User: How does an antibody grip a helical surface where charged side chains lie beside nonpolar ones? The target is a helix-turn-helix DNA binding domain protein from Caudoviricetes, possibly just one domain of it.

Target sequence: MSTDAARLASLARRDRVITAVEDLLEVGAGLHDVLAAVGRDYGSLRRTLKGAGRLDLMLKLKAMQEADTARLNYALGRQWQA

Starting antibody Fv: VH: EVQLQESGPSLVKPSQTLSLTCSVTGDSVTEEVWSWIRKFPGNKLEYMGYINVDGSTYYHPSLKSRISITRDTSKNQYYLQLNSVTTEDTATYYCASILGPVWGAGTTVTVSS VL: DIVLTQSPATLSVTPGDSVSLSCRASQSVSKLLHWYQQKSHESPRLLIKYATILASGIPSRFSGSGSGTDFTLSINSVETEDFGMYFCQQVSGQPPTFGGGTKLEIK

Predicted structure:
């Protein structure tokens, strides 16, 4: 694959990832569902969004991660109290 | 734009190994998760397995003893091998991306003596 | 494996009719369900992604609804090019699995 073809492929792949993230946020999916759908771990996804200049999506993913952690901590607290 | 094209034999004899190639254009075979799916006569679809970005694989449990999915970065291709085929492996075989998803056109393989 | 059950198996309609196709999952897949159309000798065509989002280039007569275990594909005013097979696919669990399909045929 030529250098120009590789760059175009990388940009097109980035756009597909962004579209998937946007779609999943629209339907209210959780962070785990987003990562599974794009086939990437959180760090890799964040780097992709950063490279695309999508701070708005990075912040939404961070908020989802924080919300998921809070839900887990609440469930564990309730478990211990029961 | 990602395009996928299956290639390989249309006829394979029972007990032989079915080998198929998926040629990928518009993306790198090492930068996505790539899968094989087949459609049987009667229109039942079966997800066969995939190869991850890191090269690790997942195989459907019913196929695990017979299936292999590999890739070749230099050719930008990934492959299906299915060992010890029977007439029940007669199907149309598709390669597909998980992201998108994007599907190939499919290739029909008949297993017959 | 997550089992997807599509109903009916066959749906016979006249062009201009509006129809609904059902897909039910054996456990919740949240909104992680796609709908495909497949005509003879063609690759599957993505119609609806993530239960409700119309895929690029798909006519607005197609729509999807549902979440969890019950999903519906709706076609408003069926056109002659719409006849063929329709499949749902869940992408929540591993492996991704497909429904058995619904054949949409001319009455």
């Amino acid at each position: 694959m030529s250098t120009d073809a590789a760059r175009l492929a990388s940009l097109a792949r980035r756009d597909r990832v962004i579209t998937a993230v946007e779609d999943l946020l629209e339907v209210g999916a959780g962070l785990h569902d987003v990562l599974a759908a794009v086939g990437r771990d959180y760090g890799s996804l964040r780097r992709t969004l950063k490279g695309a200049g999508r701070l708005d999506l990075m912040l939404k993913l961070k908020a989802m991660q924080e919300a998921d952690t809070a839900r887990l901590n609440y469930a564990l607290g309730r478990q211990w109290q029961a | 734009e990602v395009q996928l094209q299956e290639s390989g034999p249309s006829l394979v004899k029972p007990s032989q190994t079915l080998s198929l190639t998926c040629s990928v254009t518009g993306d790198s075979v090492t930068e996505e998760v790539w899968s094989w799916i087949r459609k049987f006569p009667g229109n039942k679809l079966e997800y066969m397995g995939y190869i991850n970005v890191d090269g690790s694989t997942y195989y459907h449990p019913s196929l695990k003893s017979r299936i292999s999915i590999t890739r070749d970065t230099s050719k930008n291709q990934y492959y299906l091998q299915l060992n010890s085929v029977t007439t029940e492996d007669t199907a149309t075989y598709y390669c597909a991306s998980i992201l998108g998803p994007v599907w190939g056109a499919g290739t029909t393989v008949t297993v017959s003596s | 494996d997550i089992v997807l059950t599509q109903s009916p198996a066959t749906l016979s309609v006249t062009p201009g009719d509006s129809v609904s196709l059902s897909c039910r999952a054996s456990q919740s897949v949240s909104k992680l369900l796609h709908w495909y159309q497949q005509k003879s000798h063609e690759s599957p065509r993505l119609l609806i992604k993530y239960a409700t989002i119309l895929a690029s280039g798909i006519p607005s007569r197609f729509s999807g609804s549902g979440s969890g275990t019950d999903f519906t594909l709706s076609i408003n005013s069926v056109e002659t090019e719409d006849f063929g097979m329709y499949f749902c696919q869940q992408v929540s669990g591993q492996p991704p699995t497909f429904g058995g399909g619904t054949k949409l045929e001319i009455k």

Reply: It has to cover nonpolar surface while leaving charges paired or exposed to water. Structures and binding effects here are all computed, not measured. Numbering is sequential along each chain, and antibody residues are marked heavy or light.

Initially, heavy Asp27, Glu31 and Glu32 gather around target Arg13, with further contacts to Arg16 and Arg40. Heavy Leu99 rests on target Arg16, Val17 and Val38. The light chain covers target Asp23, Leu24, Val27, Asp33 and Ala37.

User: What does light Y50L, in CDR-L2, do in the first round?

Reply: It is predicted to bind better and becomes the running best. Leucine keeps the tyrosine's contacts with target Asp23, Leu24 and Val27 but gives up Ala37. A compact nonpolar side chain seems sufficient to cover this patch.

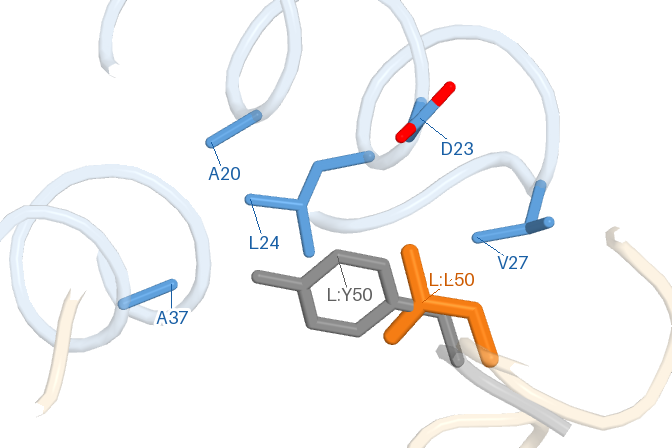
Light Y50L is shown near target Asp23, Leu24, Val27 and Ala37, with the old side chain gray, the new one orange and target residues blue. Throughout, dashed lines are the polar contacts of just the one model drawn; the description keeps to bonds found in a majority of the models.

User: And light L50E at the same position?

Reply: Predicted binding is far worse, so leucine stays. The variant cannot be placed reliably on the target. Glutamate would probably put a negative charge against nonpolar Leu24 and Val27 of the target, close to its acidic Asp23.

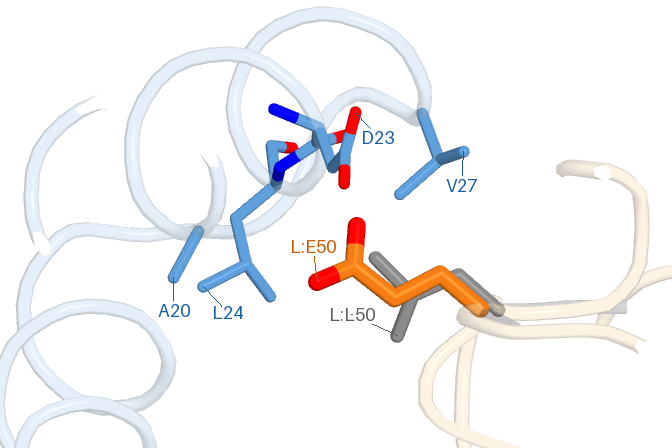
Light L50E is laid onto the earlier design's pose beside target Asp23, Leu24 and Val27.

User: What about heavy V33H, in CDR-H1?

Reply: It is predicted to bind about as well, and valine stays. Histidine touches target Gly39 as valine does and adds a hydrogen bond to its backbone. That bond may only repay the cost of taking polar groups out of water.

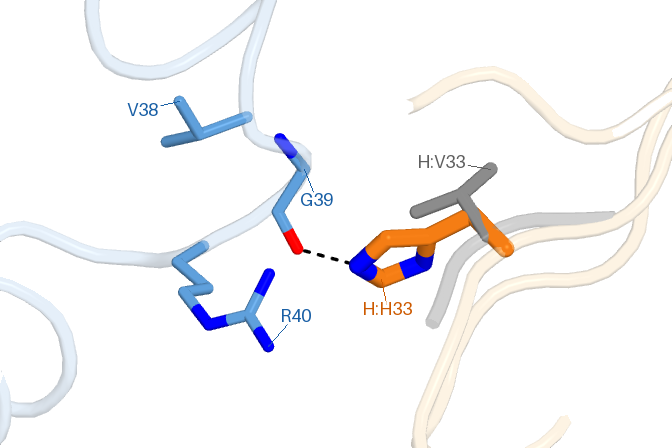
Heavy V33H is shown with target Val38, Gly39 and Arg40.

User: How does heavy V33Q compare?

Reply: This design is predicted to bind more tightly and takes over as the running best. Glutamine trades valine's packing against target Gly39 for a hydrogen bond to its backbone, while heavy Glu32 switches its salt bridge from target Arg16 to Arg40. Since histidine also bonds to Gly39, the gain may come from glutamine's geometry or the rearranged charges.

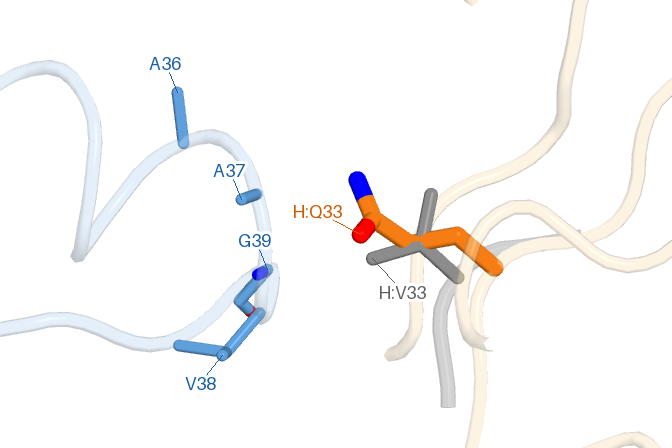
Heavy V33Q appears beside target Ala37, Val38 and Gly39.

User: What happens with light L50F?

Reply: It is predicted to bind worse, and leucine is kept. Phenylalanine touches target Asp23, Leu24 and Val27 and also reaches Ala37, as the starting tyrosine does. The wider contact does not help, perhaps because the ring fits less comfortably in that arrangement.

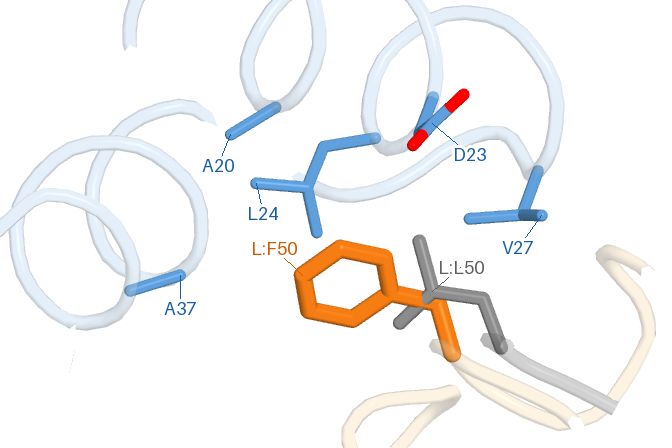
Light L50F is shown among target Asp23, Leu24, Val27 and Ala37.

User: What comes of the paired change heavy Q33N/light I53Q?

Reply: The pair is predicted to bind far more weakly and is dropped. Heavy Asn33 keeps the hydrogen bond to target Gly39 and packs against it. In CDR-L2, light Gln53 still touches target Asp23 and bonds to its backbone, but loses isoleucine's contacts with Glu26 and Val27. Lost nonpolar cover is a plausible cause, though neither change is tested alone.

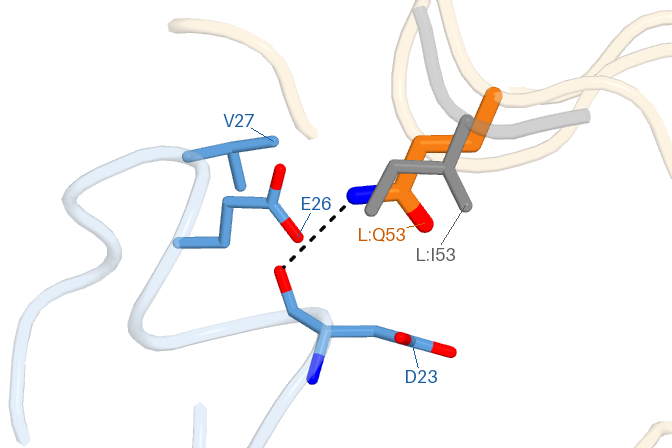
Light I53Q is shown with target Asp23, Glu26 and Val27.

User: How does heavy L99E, in CDR-H3, fare?

Reply: Binding is predicted to be far worse, so the change is discarded. Leucine lies against target Arg16 and Val17, whereas the glutamate variant has no dependable pose. A nearby arginine might seem to invite an acid, but this spot appears to need nonpolar packing.

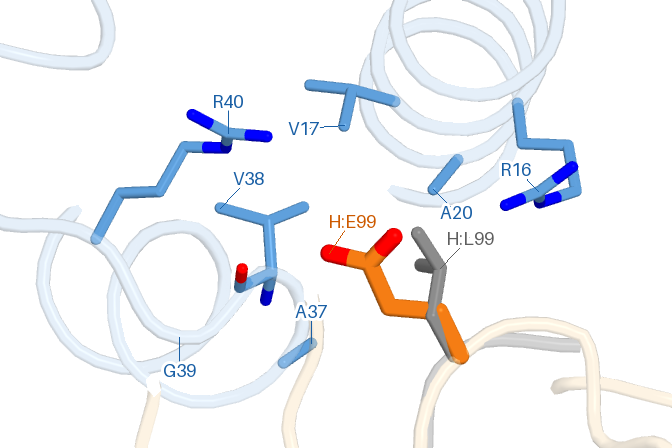
Heavy L99E is shown with target Arg16, Val17, Ala20 and Val38.

User: And light L50S?

Reply: With serine, the design is predicted to bind far more weakly, and leucine remains. Serine touches target Val27 but loses Asp23 and Leu24. Elsewhere, light Lys49 gains packing against target Asp23, and heavy Glu32 returns from target Arg40 to Arg16. Serine is probably too small and polar to cover the patch.

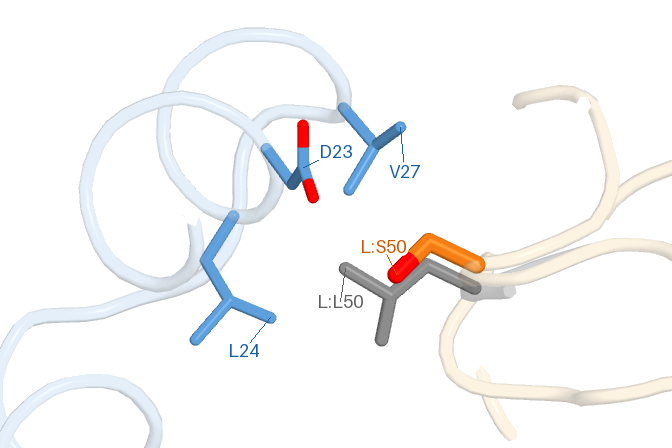
Light L50S appears beside target Asp23, Leu24 and Val27.

User: What does heavy E31V do in CDR-H1?

Reply: Predicted binding is essentially unchanged, and glutamate stays. Valine keeps the packing against target Arg13 but cannot form glutamate's salt bridge to it. That bridge seems dispensable, perhaps because other heavy chain acids lie close by.

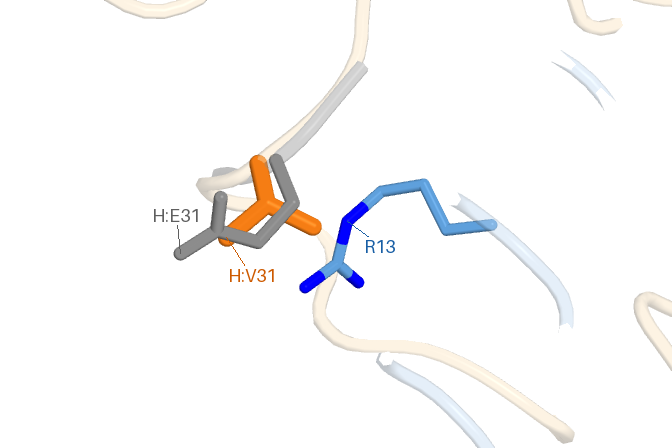
Heavy E31V is shown next to target Arg13.

User: What about light L32V, in CDR-L1?

Reply: It is predicted to bind far worse and is not kept. Both side chains touch target Asp33, so that contact does not explain the drop. Light Ile53 loses target Glu26, and heavy Glu32 moves from target Arg40 to Arg16, suggesting that the shorter side chain alters how the whole antibody sits.

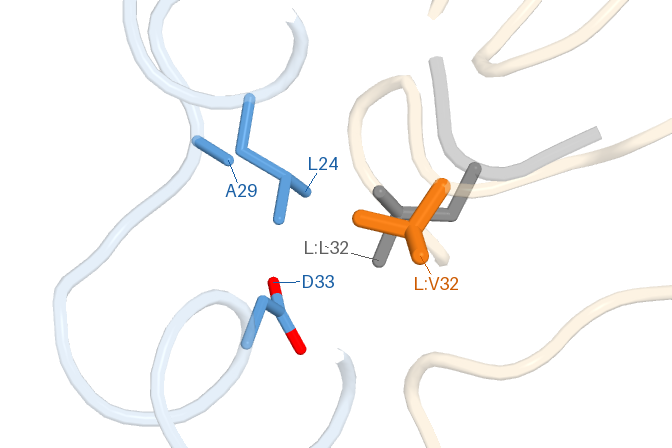
Light L32V is shown with target Leu24, Ala29 and Asp33.

User: How does the round with heavy S28I, in CDR-H1, turn out?

Reply: The variant is predicted to bind about equally well, so serine stays. Serine only grazes target Arg13, while isoleucine reaches target Met1. Chain ends are often mobile, which may make that contact worth little.

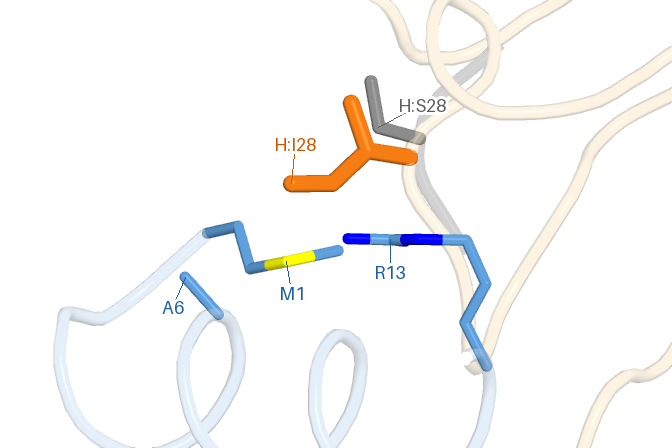
Heavy S28I appears with target Met1, Ala6 and Arg13.

User: What does light L50E do now that heavy Gln33 is present?

Reply: Again it is predicted to bind far more weakly, and leucine stays. No trustworthy arrangement replaces leucine's packing on target Asp23, Leu24 and Val27. The heavy chain change apparently cannot offset an acid here.

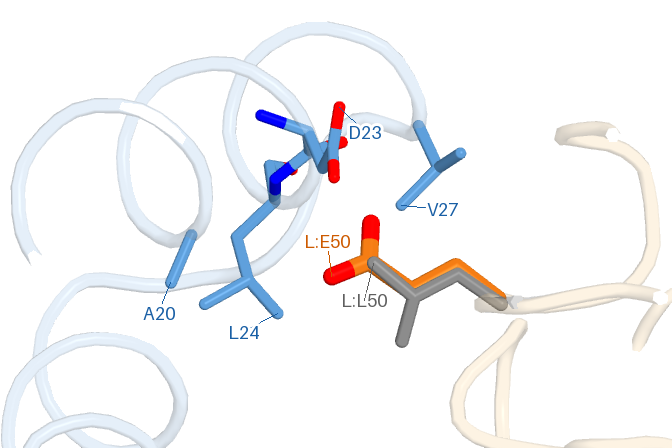
Light L50E is overlaid on the earlier design's pose near target Ala20, Asp23, Leu24 and Val27.

User: And light L32G?

Reply: The prediction is far weaker binding, so the running best stands. Glycine removes the side chain that rests on target Asp33, and the complex has no clear pose. Both lost packing and a more flexible loop could contribute.

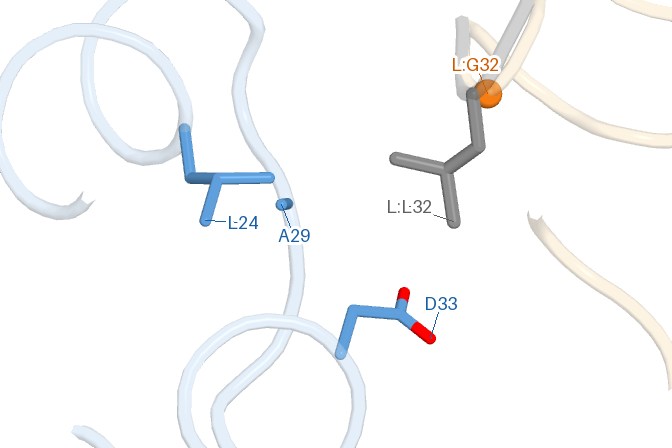
Light L32G is shown near target Leu24, Ala29 and Asp33.

User: What does light L32S give?

Reply: It too is predicted to bind far worse and is set aside. Serine scarcely reaches target Asp33, and distant contacts shift. Heavy Glu32 loses target Arg13 and swaps Arg40 for Arg16, while heavy Leu99 loses target Arg16. New contacts from heavy Glu31 to target Arg40 and heavy Ile98 to target Ala37 do not compensate. Leucine's bulk may help seat both chains.

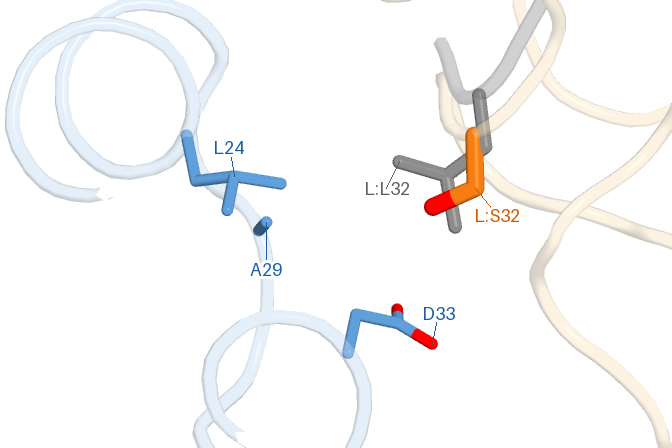
Light L32S appears beside target Leu24, Ala29 and Asp33.

User: What about light K31L/L32M?

Reply: Together they are predicted to bind far more weakly, and neither is carried forward. Light Leu31 touches target Val27 as lysine does, and light Met32 keeps target Asp33 while adding Leu24. These contacts do not explain the loss. Removing a positive charge near an acidic surface could matter, as could methionine's shape, but the effects cannot be separated.

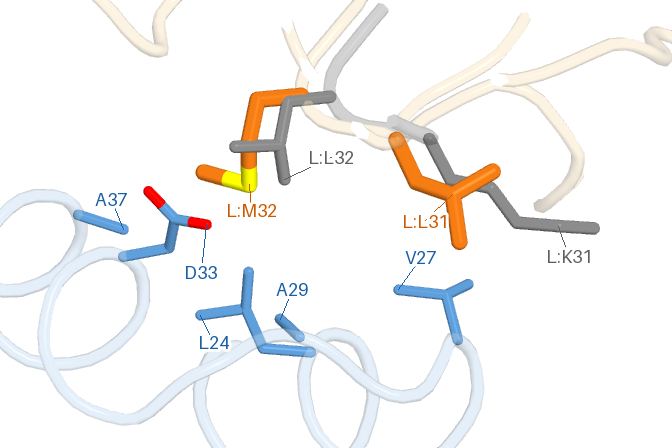
Light K31L/L32M is shown with target Leu24, Val27 and Asp33.

User: What about heavy V53I/light Q94K, in CDR-H2 and CDR-L3?

Reply: This pair is predicted to bind better, and both changes enter the running best. Heavy Ile53 packs against target Arg40, where valine has no lasting contact. Heavy Glu31 gains a backbone hydrogen bond to target Arg40 and loses its salt bridge to Arg13. Neither residue at light position 94 steadily touches the target. Isoleucine's longer reach is the more visible explanation, but lysine's charge could also contribute.

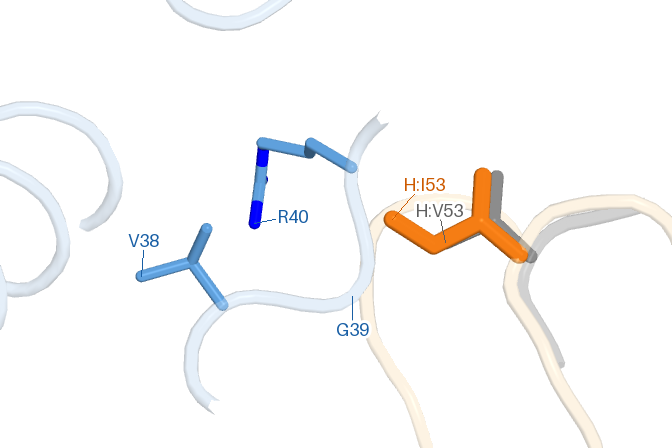
Heavy V53I is shown beside target Val38, Gly39 and Arg40.

User: What happens when light L50Y restores the starting residue?

Reply: It is predicted to bind about the same, so leucine is retained. Tyrosine now touches target Asp23, Leu24 and Val27 just as leucine does, without its earlier Ala37 contact. Leucine's initial advantage therefore seems to depend on the surrounding design, which may now accommodate a ring differently.

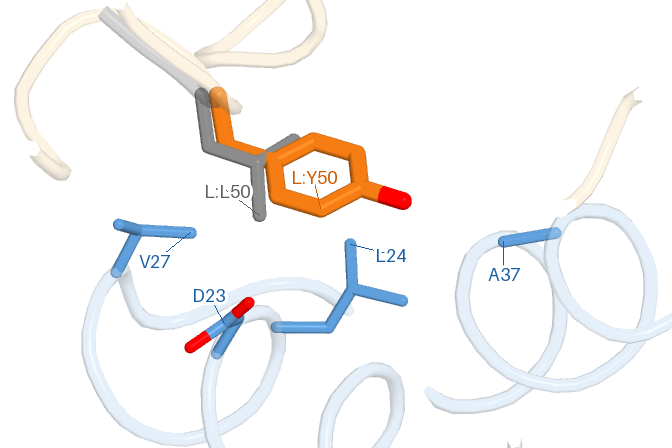
Light L50Y appears with target Asp23, Leu24, Val27 and Ala37.

User: And heavy S28D?

Reply: No real difference in binding is predicted, and serine stays. Aspartate, like serine, only brushes target Arg13. It forms no salt bridge, so the added charge probably remains mostly in water.

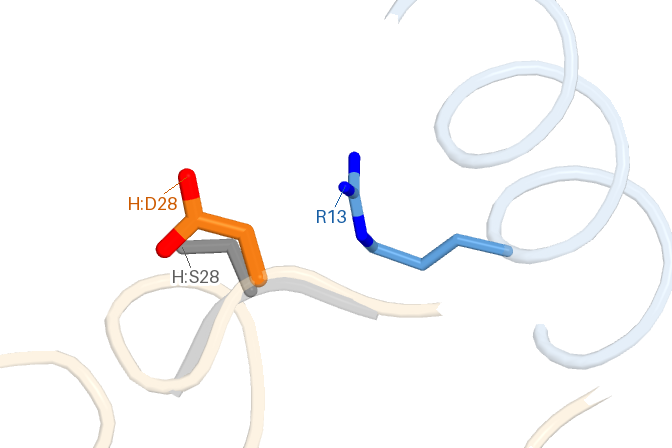
Heavy S28D is shown near target Arg13.

User: Which design comes out best overall?

Reply: It carries heavy V33Q/V53I and light Y50L/Q94K. It is predicted to bind far better than the start, with moderate confidence in the modelled interface.

Final design: VH: EVQLQESGPSLVKPSQTLSLTCSVTGDSVTEEQWSWIRKFPGNKLEYMGYINIDGSTYYHPSLKSRISITRDTSKNQYYLQLNSVTTEDTATYYCASILGPVWGAGTTVTVSS VL: DIVLTQSPATLSVTPGDSVSLSCRASQSVSKLLHWYQQKSHESPRLLIKLATILASGIPSRFSGSGSGTDFTLSINSVETEDFGMYFCQQVSGKPPTFGGGTKLEIK

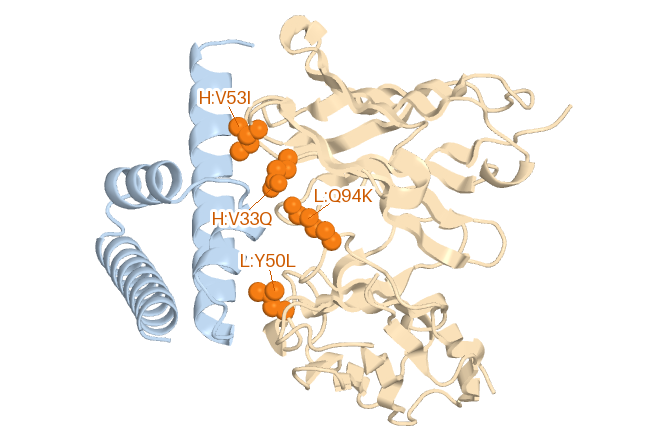
The whole final complex is shown with the target pale blue, the binder pale orange and the side chains that differ from the start as orange spheres.

User: What does this target want from a binder?

Reply: The predictions favor substantial nonpolar side chains against its helices. Light position 50 covers target Leu24 and Val27 well with leucine, or with tyrosine in the final setting. Light position 32 favors leucine against target Asp33, as does heavy position 99 against target Arg16, Val17 and Val38. Light Ile53 adds cover over target Val27, though its evidence comes from a paired change.

Around these, the favored design pairs heavy Asp27 with target Arg13 and Arg16, heavy Glu32 with target Arg40, and light Lys49 with target Asp23, although no round replaces those residues. Glutamine at heavy position 33 suits the backbone of target Gly39, and heavy Ile53 may help by leaning on target Arg40.

The predictions argue against glutamate at light 50 or heavy 99, serine or phenylalanine at light 50, and smaller residues at light 32. The changes tried at heavy 28 and 31 make little difference, and an extra contact alone does not guarantee tighter predicted binding.